Mutations in a minibinder against a metal-sulfur cluster biosynthetic enzyme

Target, the Lactobacillaceae enzyme or one domain of it: MDESQHNRIMAVLTTVIDPELRLDVVNLGFINQVTFDQSGLLVIKLDSATMGCPISAIIEALVKEALAVLPEVVSVRVEHVWQPQWAINHMSPFARMSLGLY

Starting binder: PSEREREREREREQNRRVGIRVAREKFRAGILSERTMRRFIDRFEHEDPAPVALALLRVVVAAQ

This is the structural model for those sequences.
């Protein structure tokens, strides 16, 4: 996946807002990895710390909907990963300031 | 232990310390009750800190 394509995917992901925290999933550090193969399969690896609540299902659905606008994407799969685990320092400085974490 | 494992342990410890600090700060600011602050501090000391930190953030935002 080239840098331009990666940037387009990340730009779309910044439109996906966590409805409780009211910040996008990229600034919150929820996106662990993005891979896109030559078959048009886009895999989004989400941090597993979001599991175990209704919000994780909502975020997964919003991610799939947002990425469906990209014409080169045939299918989107969301995978939940356990490592590296989410930590507060995975959040951008903007997100940490918005939530009062520094 | 590998360098990756040591890095993960440092992240967990930092997450725990920052989370406890935030819980105390939000109590002092009147956003969290003393009972809620103590519950989160206890959870940070005994549980995986990542889910606890995220739960704390959601509670803090809901209280504002």
């Amino acid at each position: 996946m080239d840098e331009s394509q990666h940037n387009r995917i990340m730009a779309v992901l910044t439109t996906v807002i966590d409805p409780e925290l009211r910040l996008d999933v990229v600034n919150l550090g929820f996106i662990n990895q993005v891979t896109f193969d030559q078959s048009g399969l886009l895999v989004i690896k989400l941090d597993s710390a979001t599991m175990g609540c209704p919000i994780s299902a909502i975020i997964e659905a919003l991610v799939k909907e947002a990425l469906a606008v990209l014409p080169e994407v045939v299918s989107v799969r969301v995978e939940h990963v356990w490592q590296p685990q989410w930590a507060i320092n995975h959040m951008s400085p903007f997100a940490r300031m918005s939530l009062g974490l520094y | 232990p590998s360098e990756r494992e040591r890095e993960r342990e440092r992240e967990r410890e930092q997450n725990r310390r920052v989370g406890i600090r935030v819980a105390r700060e939000k109590f002092r600011a009147g956003i969290l009750s003393e009972r809620t602050m103590r519950r989160f501090i206890d959870r940070f000391e005994h549980e995986d800190p990542a889910p606890v930190a995220l739960a704390l953030l959601r509670v803090v935002v809901a209280a504002q």

All structures and mutation effects here come from computational prediction, not measurement.

1. Does G19D hurt binding? Result: Yes, predicted binding is far weaker than for the starting design. Gly19, in the binder's first helix, only grazes the target's Ile88, and the aspartate mutant cannot be placed on the target with confidence. Glycine has no side chain, so the mutation probably forces both bulk and charge against a nonpolar neighbour.

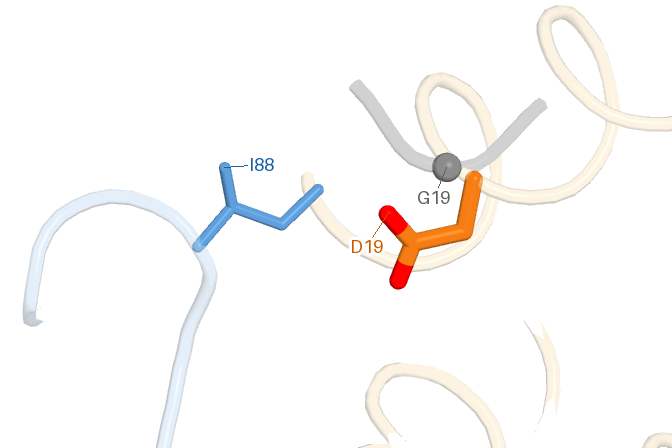
G19D beside the target's Ile88, with the old side chain in gray, the new one in orange and target residues in blue. Dashes in these pictures mark polar contacts in a single prediction; some don't hold up in repeat predictions, and the text doesn't count them.

2. Does N15D reduce binding to the target? Result: No, it increases predicted binding, and this mutant becomes the best design so far. In the binder's first helix, Asn15 rests against the target's Ala87 and Ile88 and hydrogen-bonds to the Ile88 backbone. Aspartate keeps the Ile88 interactions but leaves Ala87. Elsewhere, the binder's Glu11 gains a hydrogen bond to the target's Asn89 and its Arg58 settles against Glu20, while its Val22 and Leu57 lose touch with Leu101 and Met91, respectively. A carboxylate is a good acceptor for a backbone NH, which may explain the gain, though the other shifts could contribute.

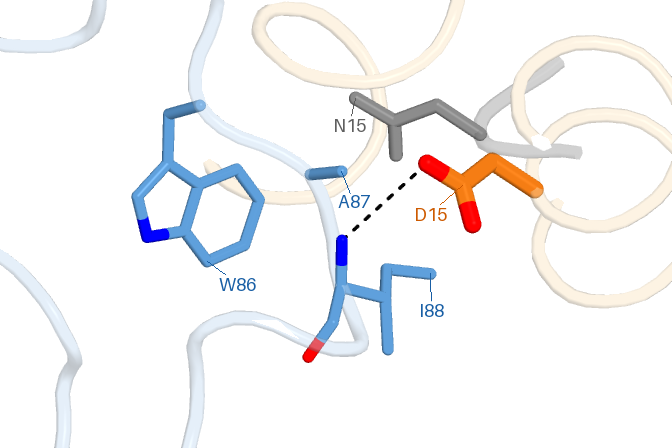
N15D with the target's Trp86, Ala87 and Ile88.

3. Tighter or looser binding after V18D? Result: Looser, by prediction, than the best design so far. The binder's Val18, also in the first helix, lies against the target's Ile88, whereas aspartate finds no lasting partner. The binder's Asp15 also loses its hydrogen bond to Ile88, and its Glu11 lets go of Ala87 and Asn89. This nonpolar contact seems to hold the neighbouring polar ones in place.

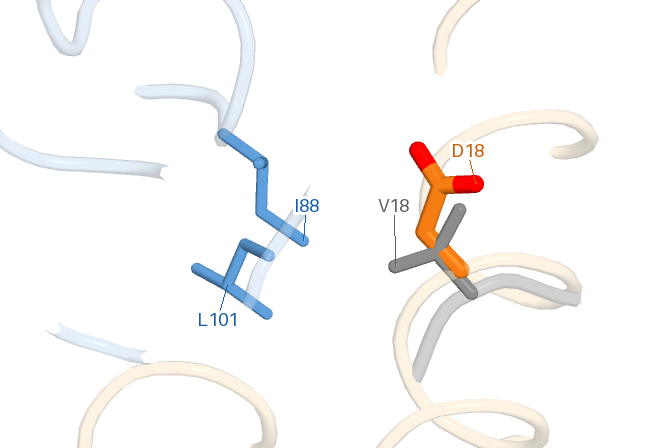
V18D with the target's Ile88 and Leu101.

4. How does R58Q affect the thermodynamic favourability of binding? Result: It is predicted to fall sharply. From the binder's third helix, Arg58 forms salt bridges with the target's Asp18 and Glu20 and lies against Glu20 and Leu21. With glutamine, no reliable complex emerges. Being shorter and neutral, glutamine cannot pair its charge with this acidic loop, which is the likely cause.

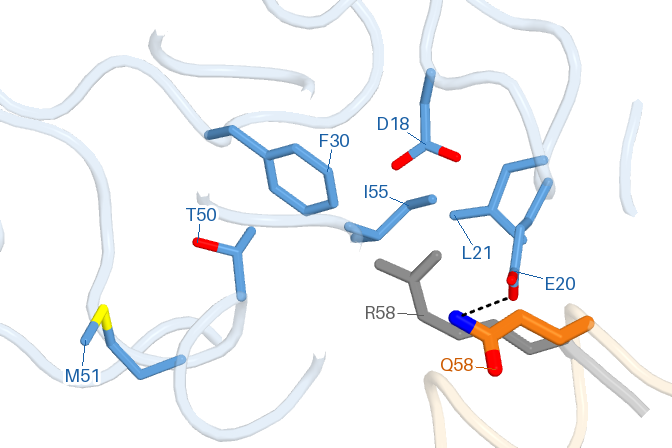
R58Q with target residues including Asp18, Glu20 and Leu21.

5. Does L57Q hurt binding? Result: Yes, the prediction is much worse. Leu57, in the binder's third helix, nestles against the target's Leu99 and Leu101. Glutamine makes no consistent contact, and the binder adopts a different pose. A polar amide is presumably a poor replacement in a cluster of leucines.

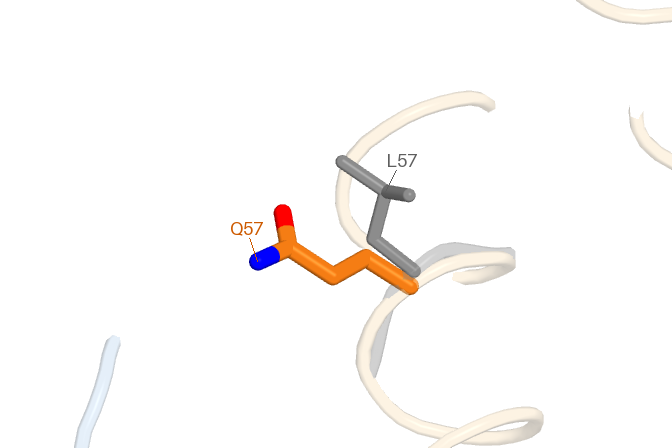
L57Q, with the old binder laid onto the new pose and no target residue near enough to draw.

6. Does L54F reduce binding to the target? Result: Yes, it reduces predicted binding. Leu54, in the binder's third helix, fits against the target's Phe30, Thr50 and Trp86. Phenylalanine keeps these partners and also reaches Leu21, so the contacts alone do not explain the decline. A larger, rigid ring may simply fit less comfortably.

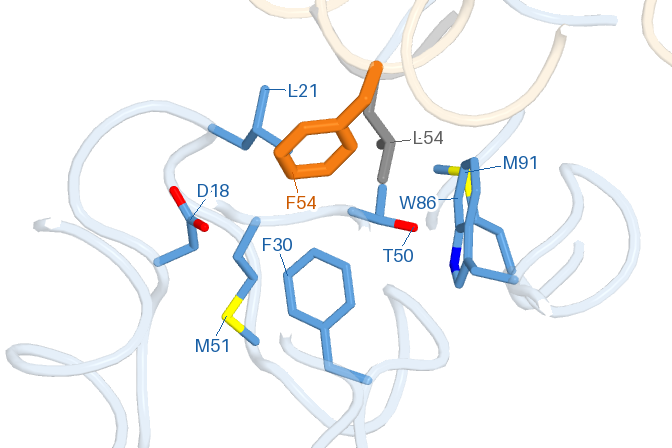
L54F with target residues including Leu21, Phe30, Thr50 and Trp86.

7. Tighter or looser binding after A50L? Result: Much looser, as modelled. The binder's Ala50, near the start of the third helix, sits against the target's Trp86. With leucine, the binder has no dependable placement. Both side chains are nonpolar, so the trouble is probably a lack of room.

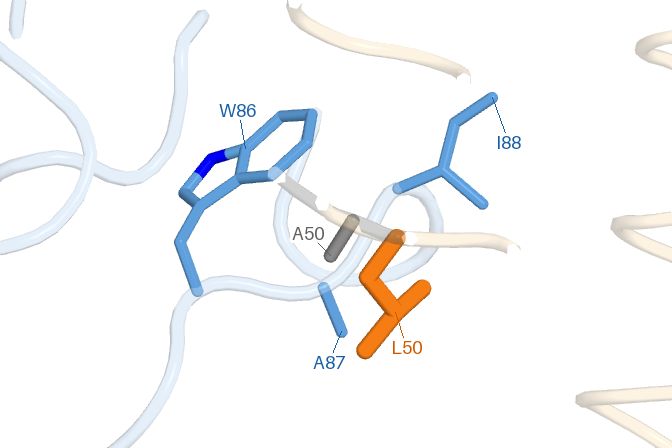
A50L with the target's Trp86, Ala87 and Ile88.

8. How does L57W affect the favourability of binding? Result: It drops steeply in the prediction. The binder's Leu57 meets the target's Leu99 and Leu101, but the tryptophan mutant yields no trustworthy complex. Since glutamine also fares badly here, the site appears to care about shape as well as nonpolar character, and the broad indole ring may not fit.

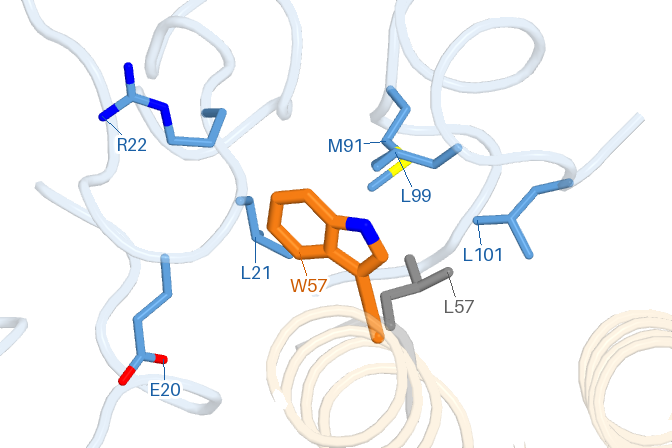
L57W, laid onto the earlier design's pose, with target residues including Leu21, Leu99 and Leu101.

9. Does D15L hurt binding? Result: Yes, it is expected to hurt badly. The binder's Asp15 touches the target's Ile88 and hydrogen-bonds to its backbone. With leucine, the binding pose becomes uncertain. Leucine's side chain cannot form the bond that both asparagine and aspartate make, which suggests that this position needs a polar group despite its nonpolar neighbour.

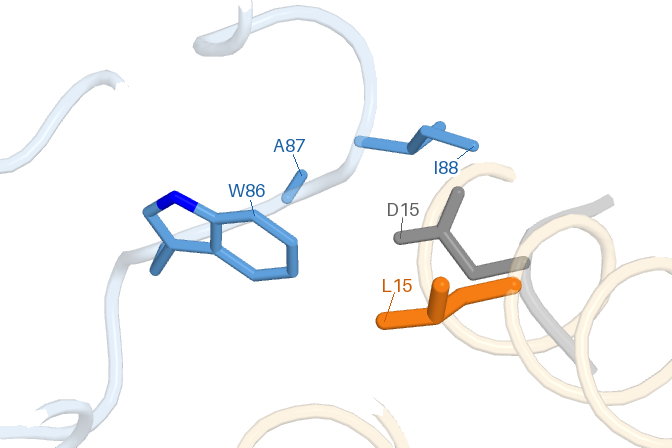
D15L with the target's Trp86, Ala87 and Ile88.

10. Does A50F reduce binding to the target? Result: Yes, predicted binding is greatly reduced. Phenylalanine replaces the binder's small methyl group beside the target's Trp86, and no convincing complex forms. Aromatic rings can stack on tryptophan, but only given space, and as with leucine that space seems to be missing.

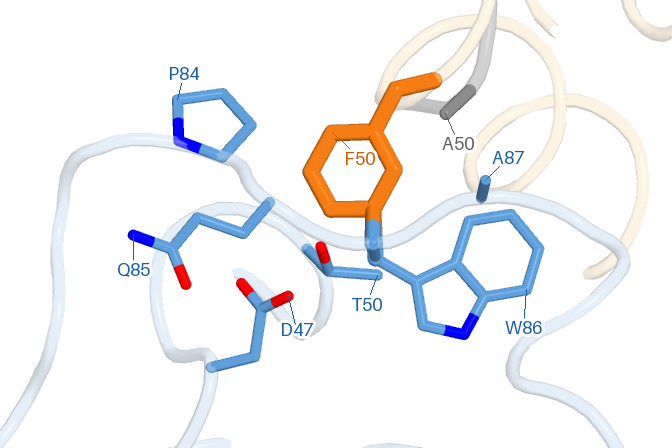
A50F with target residues including Thr50, Gln85 and Trp86.

11. Tighter or looser binding after L57N? Result: Far looser, according to the prediction. Where the binder's Leu57 lies against the target's Leu99 and Leu101, asparagine leaves the binder without a settled position. It is close to leucine in size, so polarity is the likelier problem, as it is for glutamine.

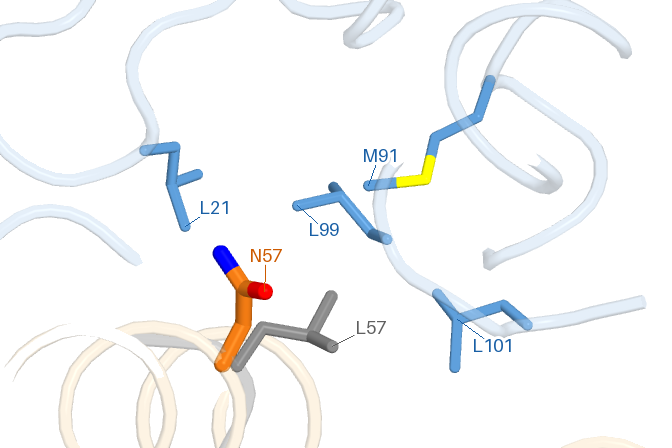
L57N, laid onto the earlier design's pose, with the target's Leu21, Met91, Leu99 and Leu101.

12. How does V18I affect the favourability of binding? Result: It is predicted to rise, and the mutation joins N15D in the best design so far. Like valine, the binder's Ile18 rests on the target's Ile88, and the binder's Asp15 now touches Ala87 too. The extra carbon may fill the space more snugly, consistent with the decline when aspartate removes this nonpolar contact.

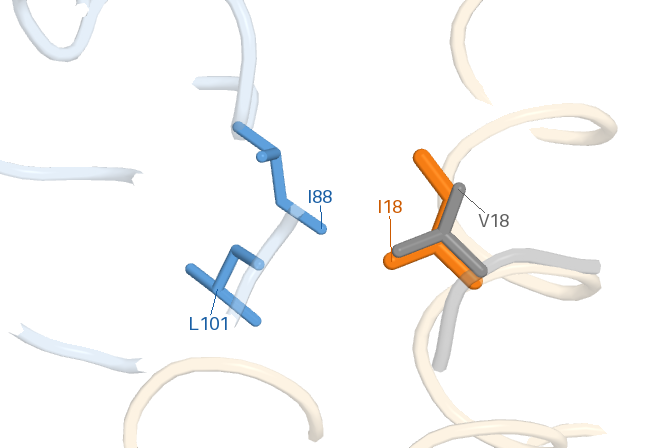
V18I with the target's Ile88 and Leu101.

13. Does A53L hurt binding? Result: No, it is predicted to help, and it is carried forward with N15D and V18I in the best design so far. Ala53, in the binder's third helix, touches only the target's Ile88. Leucine keeps that contact and extends to Trp86, although the binder's Asp15 slips away from Ala87. Unlike position 50, this spot apparently has room for a larger side chain to bury more nonpolar surface.

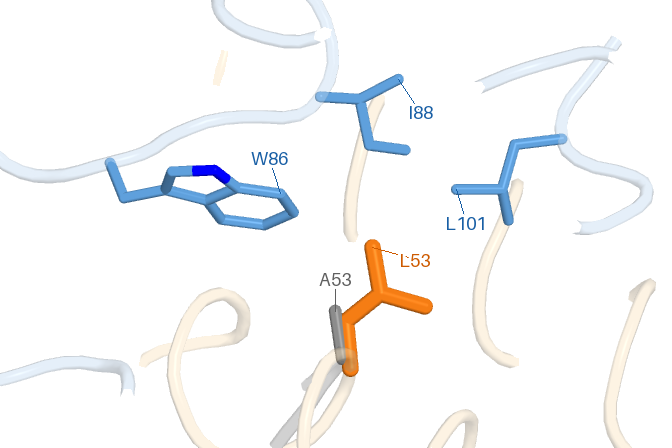
A53L with the target's Trp86, Ile88 and Leu101.

14. Does L54D reduce binding to the target? Result: Yes, computed binding falls far below that of the best design so far. The binder's Leu54 covers the target's Phe30, Thr50 and Trp86, and the aspartate mutant has no well-defined pose. Burying a charge against this largely aromatic patch would mean shedding water for little return. That could be why it fares worse than phenylalanine, which at least remains nonpolar.

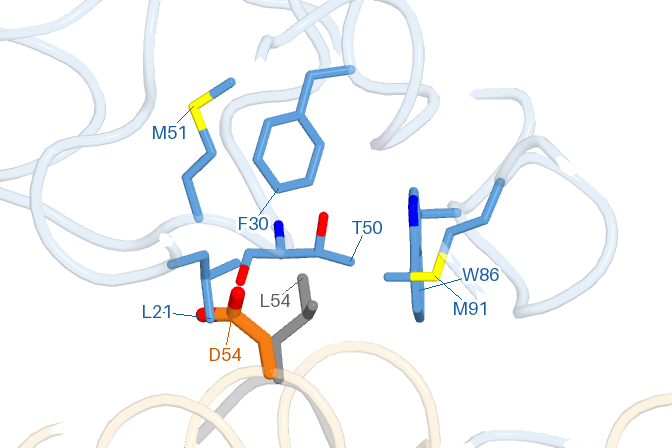
L54D, laid onto the earlier design's pose, with target residues including Phe30, Thr50 and Trp86.

15. Tighter or looser binding after L57Y? Result: Considerably looser in the model. Tyrosine keeps the contacts that the binder's Leu57 makes with the target's Leu99 and Leu101, and adds a hydrogen bond to the Leu99 backbone. The binder's Leu53 also reaches Leu101, but its Glu11 loses Ala87 and its Ala50 loses Gln85. These changes do not readily explain so large a drop. The ring, like tryptophan's, may be too bulky for the binder to seat well.

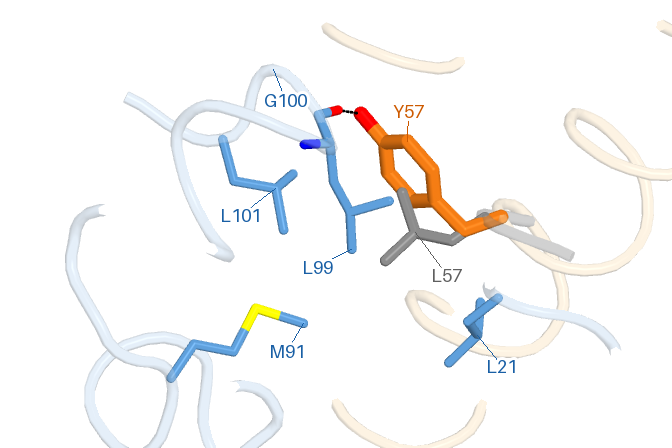
L57Y with target residues including Leu99, Gly100 and Leu101.

16. How does A50D affect the favourability of binding? Result: It is expected to go down a long way. In the best design so far, the binder's Ala50 touches the target's Gln85 and Trp86. With aspartate, the predicted placement is unreliable. Aspartate is smaller than leucine or phenylalanine but still larger than alanine, and it brings a charge into what looks like a cramped spot.

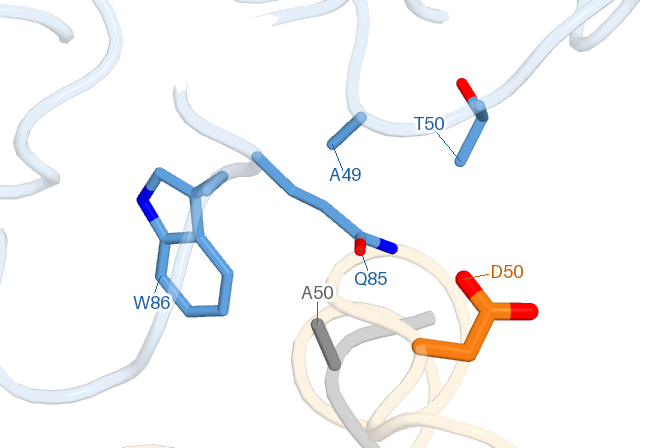
A50D with the target's Ala49, Thr50, Gln85 and Trp86.

17. Does A50I hurt binding? Result: Yes, predicted binding suffers heavily. Isoleucine retains alanine's contacts with the target's Gln85 and Trp86, but the binder's Leu54 loses touch with the target's Phe30. The branched side chain may prop the third helix away from the surface, in keeping with the poor showing of every larger residue tried here.

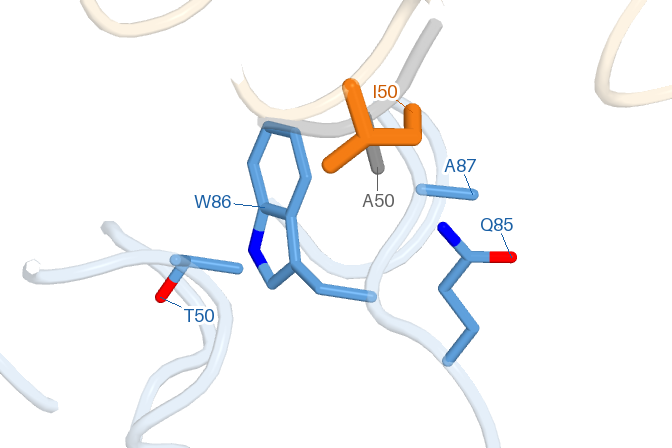
A50I with the target's Thr50, Gln85, Trp86 and Ala87.

18. Does R39E reduce binding to the target? Result: No, predicted binding holds about level, and the mutation is not kept. Position 39 lies in the binder's second helix, where neither arginine nor glutamate makes lasting contact with the target. Reversing a charge away from the interface seems to matter little.

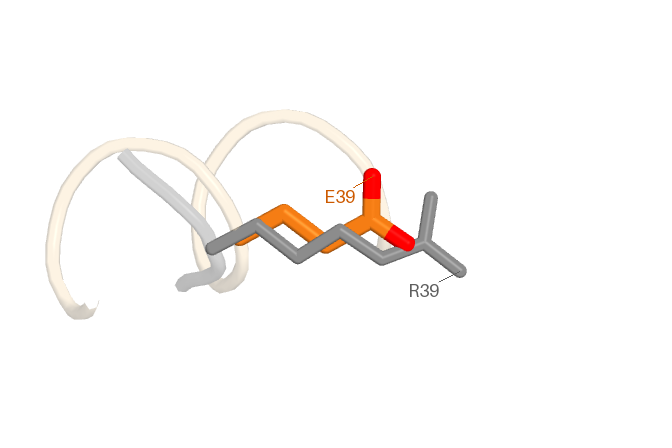
R39E, with no target residue near enough to draw.

The best design overall carries N15D, V18I and A53L. It is predicted to bind far better than the starting design, with a confidently modelled interface.

Final binder: PSEREREREREREQDRRIGIRVAREKFRAGILSERTMRRFIDRFEHEDPAPVLLALLRVVVAAQ

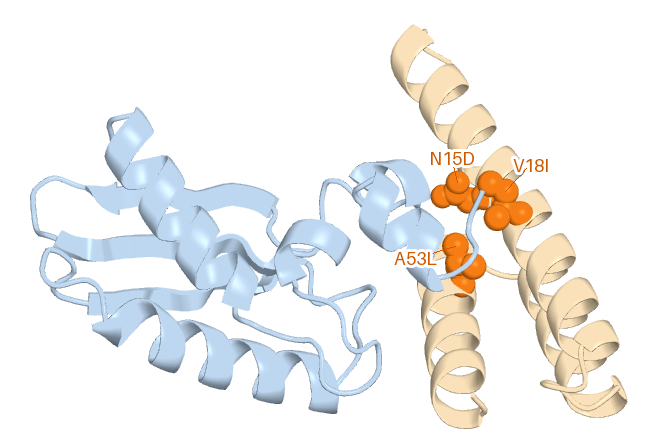
The final complex, with the target in pale blue, the binder in pale orange and the side chains that differ from the start as orange spheres.

The predictions favour a binder that surrounds the target's Trp86 and Ile88 with well-fitted nonpolar side chains: isoleucine at binder position 18, leucine at 53, and leucine at 54, which also covers the target's Phe30 and Thr50. Against the target's Leu99 and Leu101, they prefer leucine at binder position 57 to every polar or aromatic replacement tried.

Around this core, they favour aspartate at binder position 15, hydrogen-bonded to the target's Ile88 backbone, and arginine at 58, paired with the target's Asp18 and Glu20. The binder's Glu11, Asp48 and Val61 also meet the target, at Asn89, Gln85 and Leu21 respectively, but their importance is untested.

The predictions argue against anything larger than alanine at binder position 50, aspartate in place of Gly19, negative charge at 18 or 54, aromatic rings at 54 or 57, and giving up the hydrogen bond at 15 or the positive charge at 58. Added bulk appears to pay only where the target leaves room for it.